Nanobody substitutions against a plasmid stabilization system protein

The starting design is a 118-residue nanobody (VHH) modelled against a plasmid stabilization system family protein from Chlamydiia, possibly a single domain of it. All structures and binding outcomes here come from computation, not experiment. Residues are numbered sequentially along each chain, not by an antibody scheme.

Target: MIYAIEITDKVAKKLLKFPKKDKERIVRTIDSLSESPRPQGVRKLRGIDKLTLLRIRVGKYRIVYTIQDDLLLVLIIDVDHRKDIYSEY

Starting nanobody: QVQLVETGGGLVQAGGSLRLSCATSGFTVSDNSMGWYRQAPGKERELVASISDGGSTNYADSVKGRFTISRDNAKNTISLEMNSLKPDDTAVYYCNIIFGKAIIPGNWGQGTQVTVSS

Predicted starting complex, target first:
């Protein structure tokens, strides 16, 4: 199955601020979710407001996303550099 | 804030030409892949031309040889030169940043209407 991928305005803004090489690696990883939305190594986070959140890592970055299987949709919720003190997700 | 403003559309007879322009702000076009999309009534938006940050271009088969995407880094704009227009090219045309396969649902401009009469 092939999933459509959407990113939020927040994620787009963050991507534009990352170093170009990091942005390209993150985008390639996000693209791979179209064919494999639950890759090996993905972690399920605690749900928020009935959403099941998933996390994957790309180098020093984390990608947080959700899947709407009935719509064949992957929605990228956040991309962030690792945070040391708390996990917000 | 990312902003995209498309201009240059209009009504043209088949065989005619138009040049579309995309004014951008909030990011640097030369650091990003950029594309022109179009959406005809009742159809999904489709990518018709792209230019990478390295300057490589790609075109949908339906427009190859007729459309040329270009970039002006000093003005932070991209353009689409459209020649030999056909009625099937009738659509609203949009520019956007390309993040691989991802779509940014809320990051589209108003678009510019291109209407090609027979």
């Amino acid at each position: 199955m092939i999933y459509a991928i959407e990113i939020t305005d927040k994620v787009a803004k963050k991507l534009l601020k990352f170093p170009k090489k990091d942005k390209e690696r993150i985008v390639r990883t996000i693209d791979s979710l179209s064919e494999s939305p639950r890759p090996q190594g993905v972690r399920k986070l605690r749900g928020i407001d009935k959403l099941t959140l998933l996390r994957i890592r790309v180098g020093k970055y984390r990608i947080v996303y959700t899947i709407q299987d009935d719509l064949l949709l992957v929605l990228i919720i956040d991309v962030d550099h690792r945070k040391d003190i708390y996990s917000e997700y | 804030q990312v902003q995209l403003v498309e201009t240059g559309g209009g009504l043209v007879q088949a065989g005619g030409s138009l040049r579309l322009s995309c004014a951008t702000s909030g990011f640097t076009v030369s650091d990003n892949s950029m594309g022109w999309y179009r959406q005809a009534p009742g159809k999904e938006r489709e990518l018709v031309a792209s230019i990478s940050d390295g300057g490589s271009t790609n075109y949908a088969d339906s427009v190859k040889g007729r459309f040329t995407i270009s970039r002006d880094n000093a003005k932070n704009t991209i353009s689409l030169e459209m020649n030999s227009l056909k009625p099937d090219d009738t659509a609203v045309y949009y520019c956007n940043i390309i993040f691989g396969k991802a779509i940014i649902p809320g990051n589209w401009g108003q678009g510019t209407q291109v209407t090609v009469s027979s």

CDR3 makes most of the contact. Its Ile103 forms backbone hydrogen bonds with the target's strand at Ile5 and Ile7, while its Phe99 nestles among target Ile7, Ala12, Leu15, Leu16 and Val27. CDR1 and CDR2 reach helical target residues, including Leu16, Lys20 and Lys23. Below, substituted residues are always the binder's, and each mutant is built on and compared with the current lead, initially this design.

1. What happens with Gly100Asn and Pro105Ser, where the glycine grazes target Val27 and Asp31 and the proline rests on target Glu6? Predicted affinity falls sharply. No reliable pose emerges, so new contacts cannot be read. Position 100 may need glycine's small size or flexibility, but either substitution could be responsible.

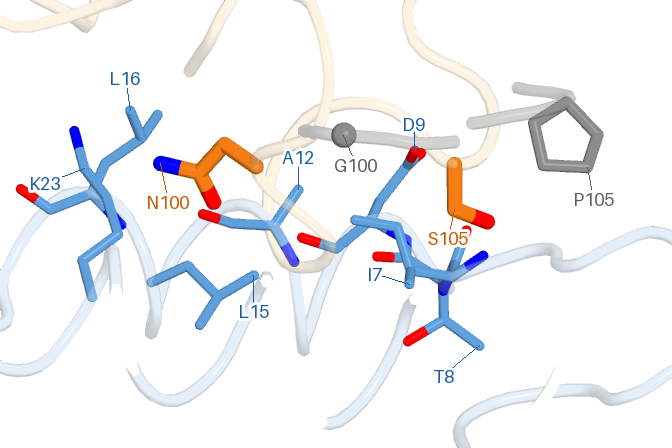
Pro105Ser and Gly100Asn, overlaid on the earlier pose near target Ile7, Asp9 and Leu16, with old side chains gray, new ones orange and target residues blue. The close-ups each come from a single predicted structure, whose polar contacts are dashed; the text counts only contacts that most of the models share.

2. What if Gly100Asn is paired with Phe27Leu, replacing a CDR1 ring that lies against target Leu16? This mutant also scores far below the current lead, again without a dependable pose. Suspicion falls on the shared Asn100, although it is never tested alone.

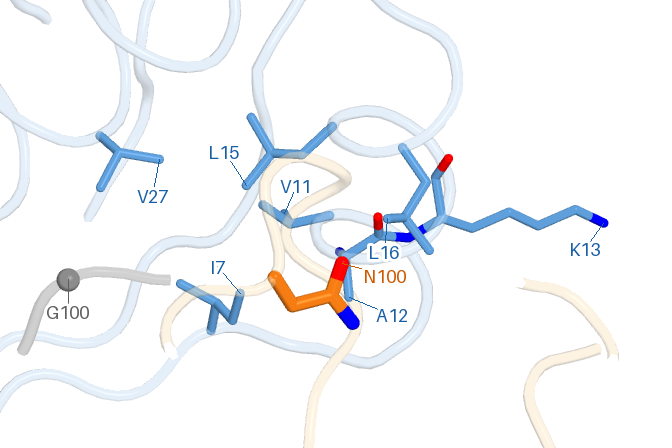
Gly100Asn, overlaid on the earlier pose near target Ile7, Leu15 and Val27.

3. How do Lys101Pro, Ala102Phe, Ile103Leu and Pro105Leu fare together? The original residues touch, respectively, target Asp31, Ile5 and Ile7, the strand's backbone, and Glu6. Predicted affinity is much lower, and the placement is uncertain. Proline lacks a backbone NH to donate and phenylalanine is far bulkier than alanine, so either could disrupt the loop's fit.

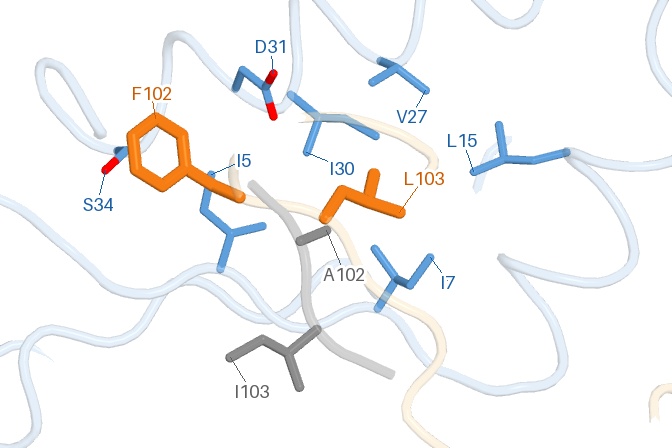
Ala102Phe and Ile103Leu, overlaid on the earlier pose near target Ile5, Ile7 and Ile30.

4. What follows from Gly54Asp, Lys101Arg, Pro105Leu and Gly106Thr? Gly54 in CDR2 has no lasting contact, Lys101 lies on target Asp31, Pro105 meets target Glu6, and Gly106 brushes target Asp9. Predicted affinity rises, and all four substitutions pass into the current lead. Arg101 adds a hydrogen bond to target Ser34 and a salt bridge to Glu35, Thr106 hydrogen-bonds to Asp9, and Asp54 stays uninvolved. Leu105 contacts Glu6 and Ile7 and pairs with Ile7's backbone. Replacing proline frees an NH, which plausibly extends the strand pairing, though the credit cannot be divided.

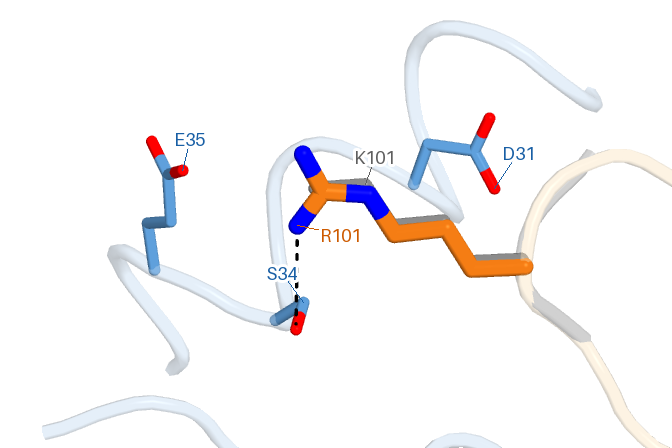
Lys101Arg beside target Asp31, Ser34 and Glu35.

5. Asn32 in CDR1 hydrogen-bonds to target Lys23, and Arg101 engages target Asp31, Ser34 and Glu35, so what do Asn32Leu and Arg101Gln do? The modelled interaction gets much weaker. Leu32 settles against target Leu16, and Gln101 keeps only the backbone bond to Asp31. The binder's hydrogen bonds to Lys23 vanish. Losing these, along with a positive charge beside acidic residues, probably contributes.

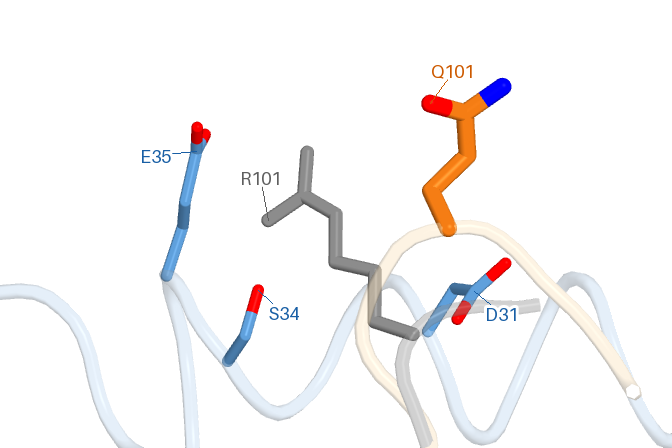
Arg101Gln beside target Asp31, Ser34 and Glu35.

6. What is the effect of Ala102Ser and Ile103Val, where the alanine sits against target Ile5 and Ile7 and the isoleucine pairs with their backbone? The pair is expected to reduce affinity greatly. Ser102 hydrogen-bonds to target Ile5, Asp31 and Ser34, Val103 lies against Ile5 and Ile7, and binder Ile104 takes over the backbone pairing. The loop seems to slip in register, and its new polar contacts apparently do not compensate.

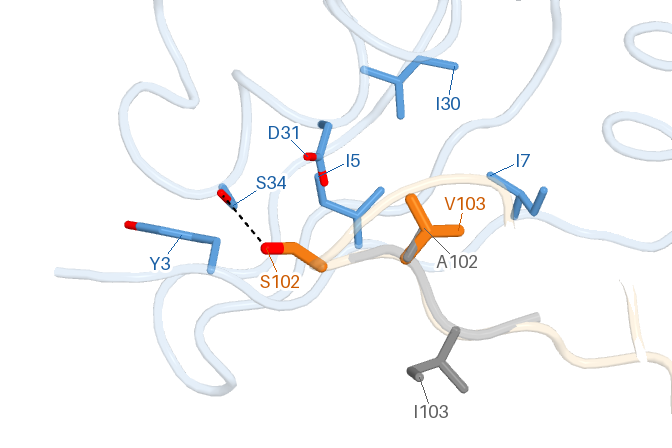
Ala102Ser and Ile103Val near target Ile5, Ile7, Asp31 and Ser34, with the earlier binder overlaid on the new pose.

7. How does the model treat Phe99Tyr and Ile103Met, which alter the ring in the target's hydrophobic patch and the residue paired with its strand? Predicted affinity is far lower. Tyr99 hydrogen-bonds to the backbone of target Ala12 but leaves Val27. Met103 touches target Ile7, Val27 and Ile30 and gives up its backbone bonds, so disturbed strand pairing is a possible cause.

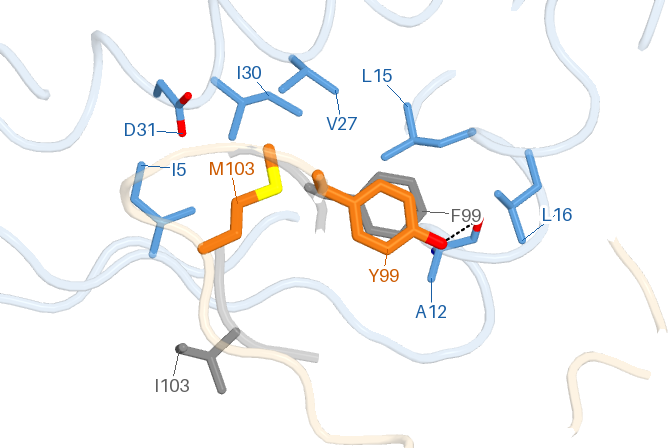
Phe99Tyr and Ile103Met near target Ile5, Ala12, Val27 and Ile30.

8. What comes of Asn32Ser, Phe99Leu, Thr106Arg and Asn107His? Beforehand, Asn32 bonds to target Lys23, Phe99 fills the hydrophobic patch, Thr106 bonds to target Asp9, and Asn107 skims it. The mutant scores below the current lead. Arg106 gains a salt bridge to target Glu6 and a backbone bond to Ile7, and His107 bonds to Asp9. However, Ser32 loses Lys23 and Leu99 reaches only Ile7. The underfilled patch may outweigh the gains at the edge.

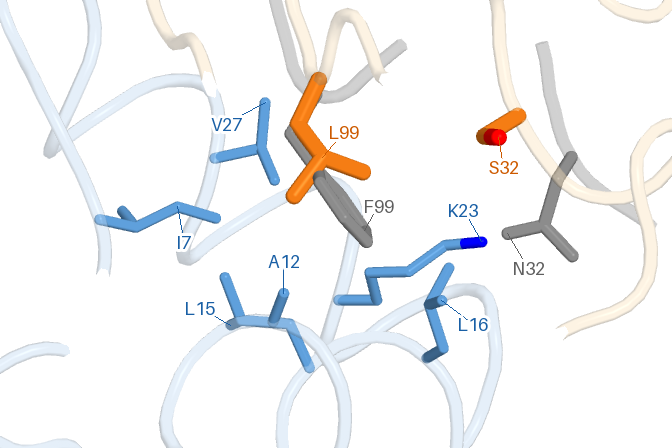
Phe99Leu and Asn32Ser near target Ile7, Leu16, Lys23 and Val27.

9. What about Asp31Glu, Gly100Glu, Ala102Ser and Ile104Leu? Binder Asp31 bonds through its backbone to target Lys23, Gly100 grazes target Val27 and Asp31, Ala102 contacts target Ile5 and Ile7, and Ile104 contacts Ile7. Predicted affinity falls steeply. Glu31 hardly reaches Lys23, and Glu100 brings negative charge against target Asp31. As in mutant 6, Ser102 pairs with Ile5, and position 104 with Ile5 and Ile7. Both repulsion and the shifted register could be costly.

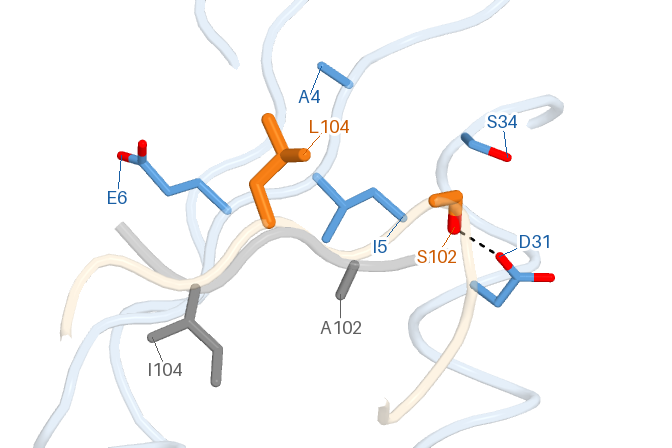
Ile104Leu and Ala102Ser near target Ile5, Glu6 and Asp31, with the earlier binder overlaid on the new pose.

10. Where do Ile103Gln and Thr106Asp lead, given that Ile103 pairs with the target's strand and Thr106 bonds to target Asp9? Predicted affinity is essentially unchanged, and the current lead stays. Gln103 retains the pairing with Ile5 and Ile7, suggesting that this position need not be hydrophobic. Asp106 bonds to the backbone of Asp9, perhaps offsetting the closeness of their like charges.

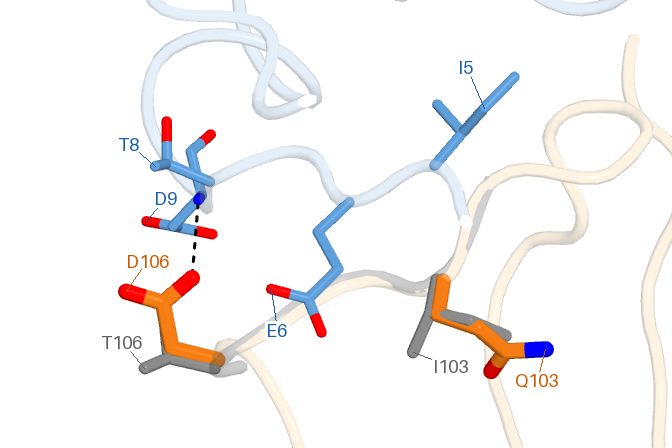
Ile103Gln and Thr106Asp beside target Ile5, Glu6 and Asp9.

11. How do Asp53Ser, Arg101Pro, Ile104Leu and Asn107Gln perform? Asp53 in CDR2 forms a salt bridge with target Lys20, Arg101 engages target Asp31, Ser34 and Glu35, Ile104 touches target Ile7, and Asn107 skims target Asp9. The mutant scores far below the current lead and has no trustworthy pose. Proline at 101 recurs from mutant 3, making it a suspect, but removing charged partners for Lys20 and Glu35 may also matter.

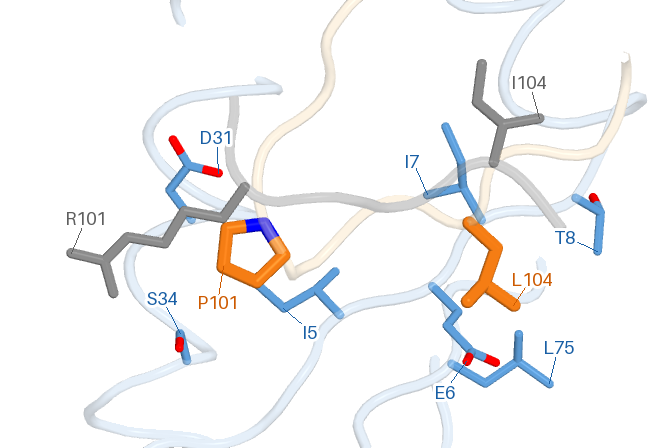
Arg101Pro and Ile104Leu, overlaid on the earlier pose near target Ile7, Asp31 and Ser34.

12. With Phe27 against target Leu16 and Leu105 against target Glu6 and Ile7, what results from Phe27Trp and Leu105Thr? The modelled interaction becomes much weaker. Trp27 still meets Leu16. Thr105 keeps the backbone pairing and adds a hydrogen bond to Ile7, but no longer packs against it, and binder Thr106 releases Asp9. Position 105 may prefer a nonpolar side chain, although the tryptophan's bulk could also be responsible.

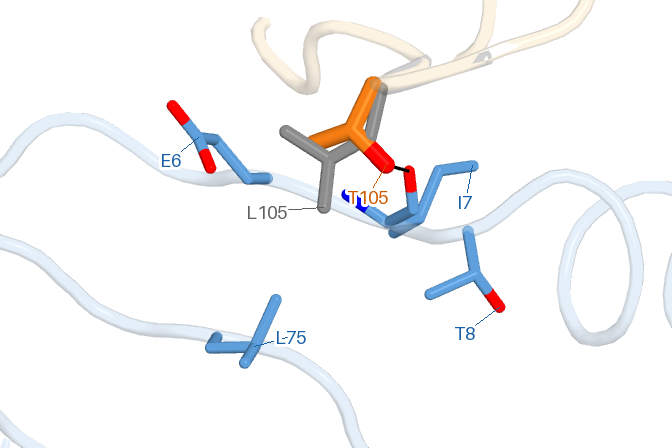
Leu105Thr beside target Glu6, Ile7 and Leu75.

13. What happens when Phe99Tyr, in the hydrophobic patch, accompanies Ile104Arg, which replaces a contact with target Ile7? The mutant scores about level with the current lead and is not adopted. Tyr99 holds target Ile7, Ala12 and Leu16 but loses Leu15 and Val27. Arg104 forms a salt bridge with target Glu6 and takes over the backbone bond to Ile5. Either the salt bridge balances a loss, or tyrosine is tolerated and Met103 was the larger problem in mutant 7.

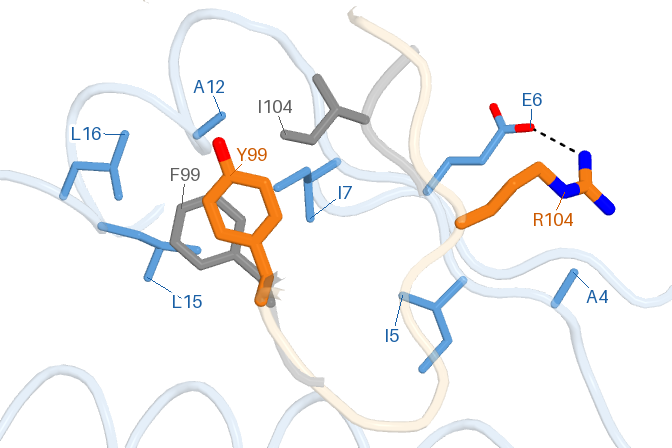
Phe99Tyr and Ile104Arg near target Glu6, Ile7, Ala12 and Leu16.

14. What do Ile98Val and Arg101Lys bring, when Ile98 has no stable target contact and Arg101 reaches target Asp31, Ser34 and Glu35? Predicted affinity is higher, and both enter the current lead. Lys101 keeps only its Asp31 contacts, Val98 stays off the target, and binder Phe27 leaves Leu16. The contacts do not explain the gain, but they suggest that the links to Ser34 and Glu35 are dispensable.

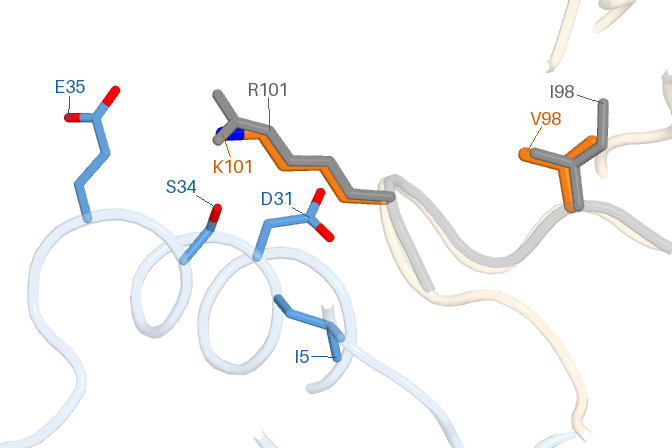
Arg101Lys and Ile98Val, with target Ile5, Asp31, Ser34 and Glu35.

15. How do Asp31Ala, Ile97Met, Lys101Arg and Ile103Lys compare? The outgoing residues contact target Lys23, Leu16, Asp31 and the strand's backbone, respectively. Together they are expected to reduce affinity substantially. Yet those contacts all persist, and Arg101 regains Ser34 and Glu35, so the contacts offer no clear explanation. One possibility is that removing the binder's Asp31 charge near target Lys20 and Lys23 is unfavorable.

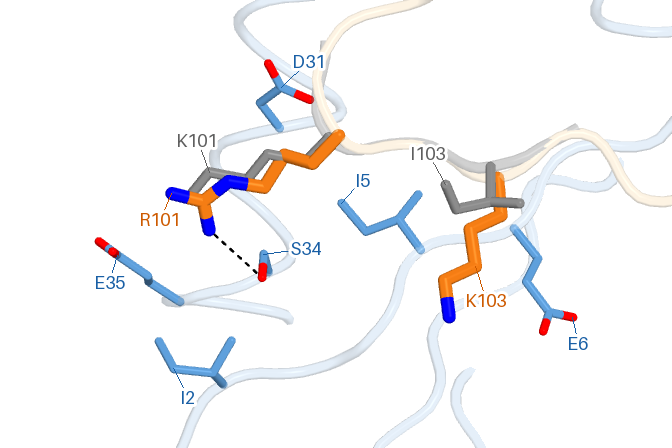
Lys101Arg and Ile103Lys near target Ile5, Asp31, Ser34 and Glu35.

16. What is the outcome of Val29Phe and Met34Leu, at CDR1 positions that make no sustained contact with the target? The modelled interaction gets stronger, and this mutant becomes the current lead. Neither new side chain settles on the target, but binder Asp31 now rests against target Lys20. Altered internal packing may position CDR1 more favorably.

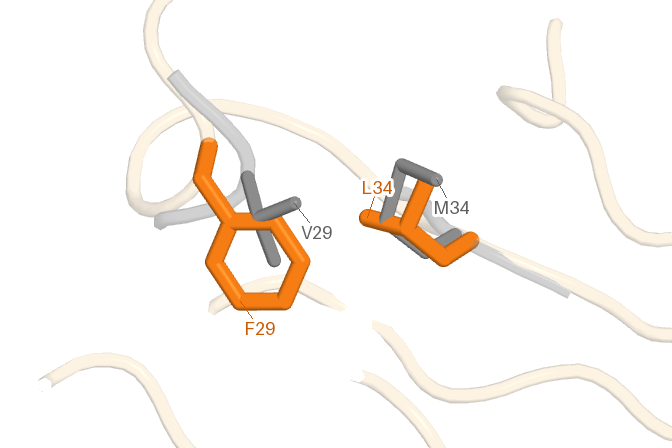
Val29Phe and Met34Leu, with no target residue near enough to be drawn.

Mutant 16 is the best design overall, with a confidently modelled interface and much higher predicted affinity than the start. It carries Val29Phe, Met34Leu, Gly54Asp, Ile98Val, Pro105Leu and Gly106Thr, with position 101 back to lysine. Of these, only Leu105 makes steady target contact in the final model.

Final nanobody: QVQLVETGGGLVQAGGSLRLSCATSGFTFSDNSLGWYRQAPGKERELVASISDDGSTNYADSVKGRFTISRDNAKNTISLEMNSLKPDDTAVYYCNIVFGKAIILTNWGQGTQVTVSS

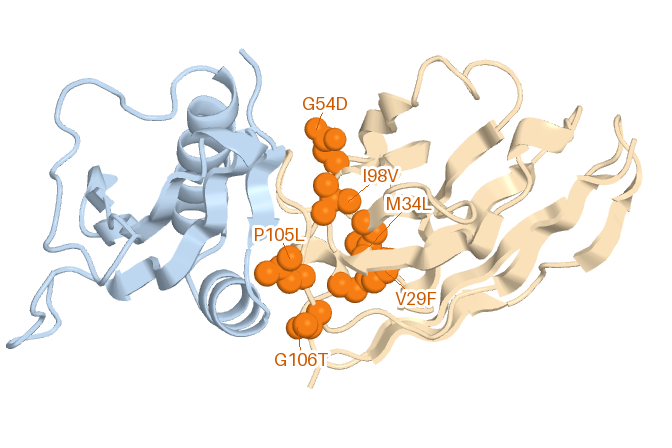
The whole final complex, with the target pale blue, the binder pale orange and side chains that differ from the start shown as orange spheres.

For this target, the predictions favor a CDR3 that pairs with the strand at Ile5 and Ile7 through binder positions 103 and 105, with leucine at 105. Isoleucine suits 103, and glutamine appears tolerated. They favor an aromatic ring at 99, preferably phenylalanine, for the patch around target Leu15, Leu16 and Val27, supported by binder Ile97. The loop does best with glycine at 100, a positive residue at 101 beside target Asp31, and a small nonpolar alanine at 102. Binder Asp31, Asn32 and Asp53 supply acidic and polar partners for target Lys20 and Lys23.

The predictions argue against larger residues at 100, proline at 101, serine or phenylalanine at 102, leucine at 99 and small polar residues at 105, though each was tested only alongside other substitutions. Extra polar contacts do not reliably raise predicted affinity, while substitutions away from the interface can.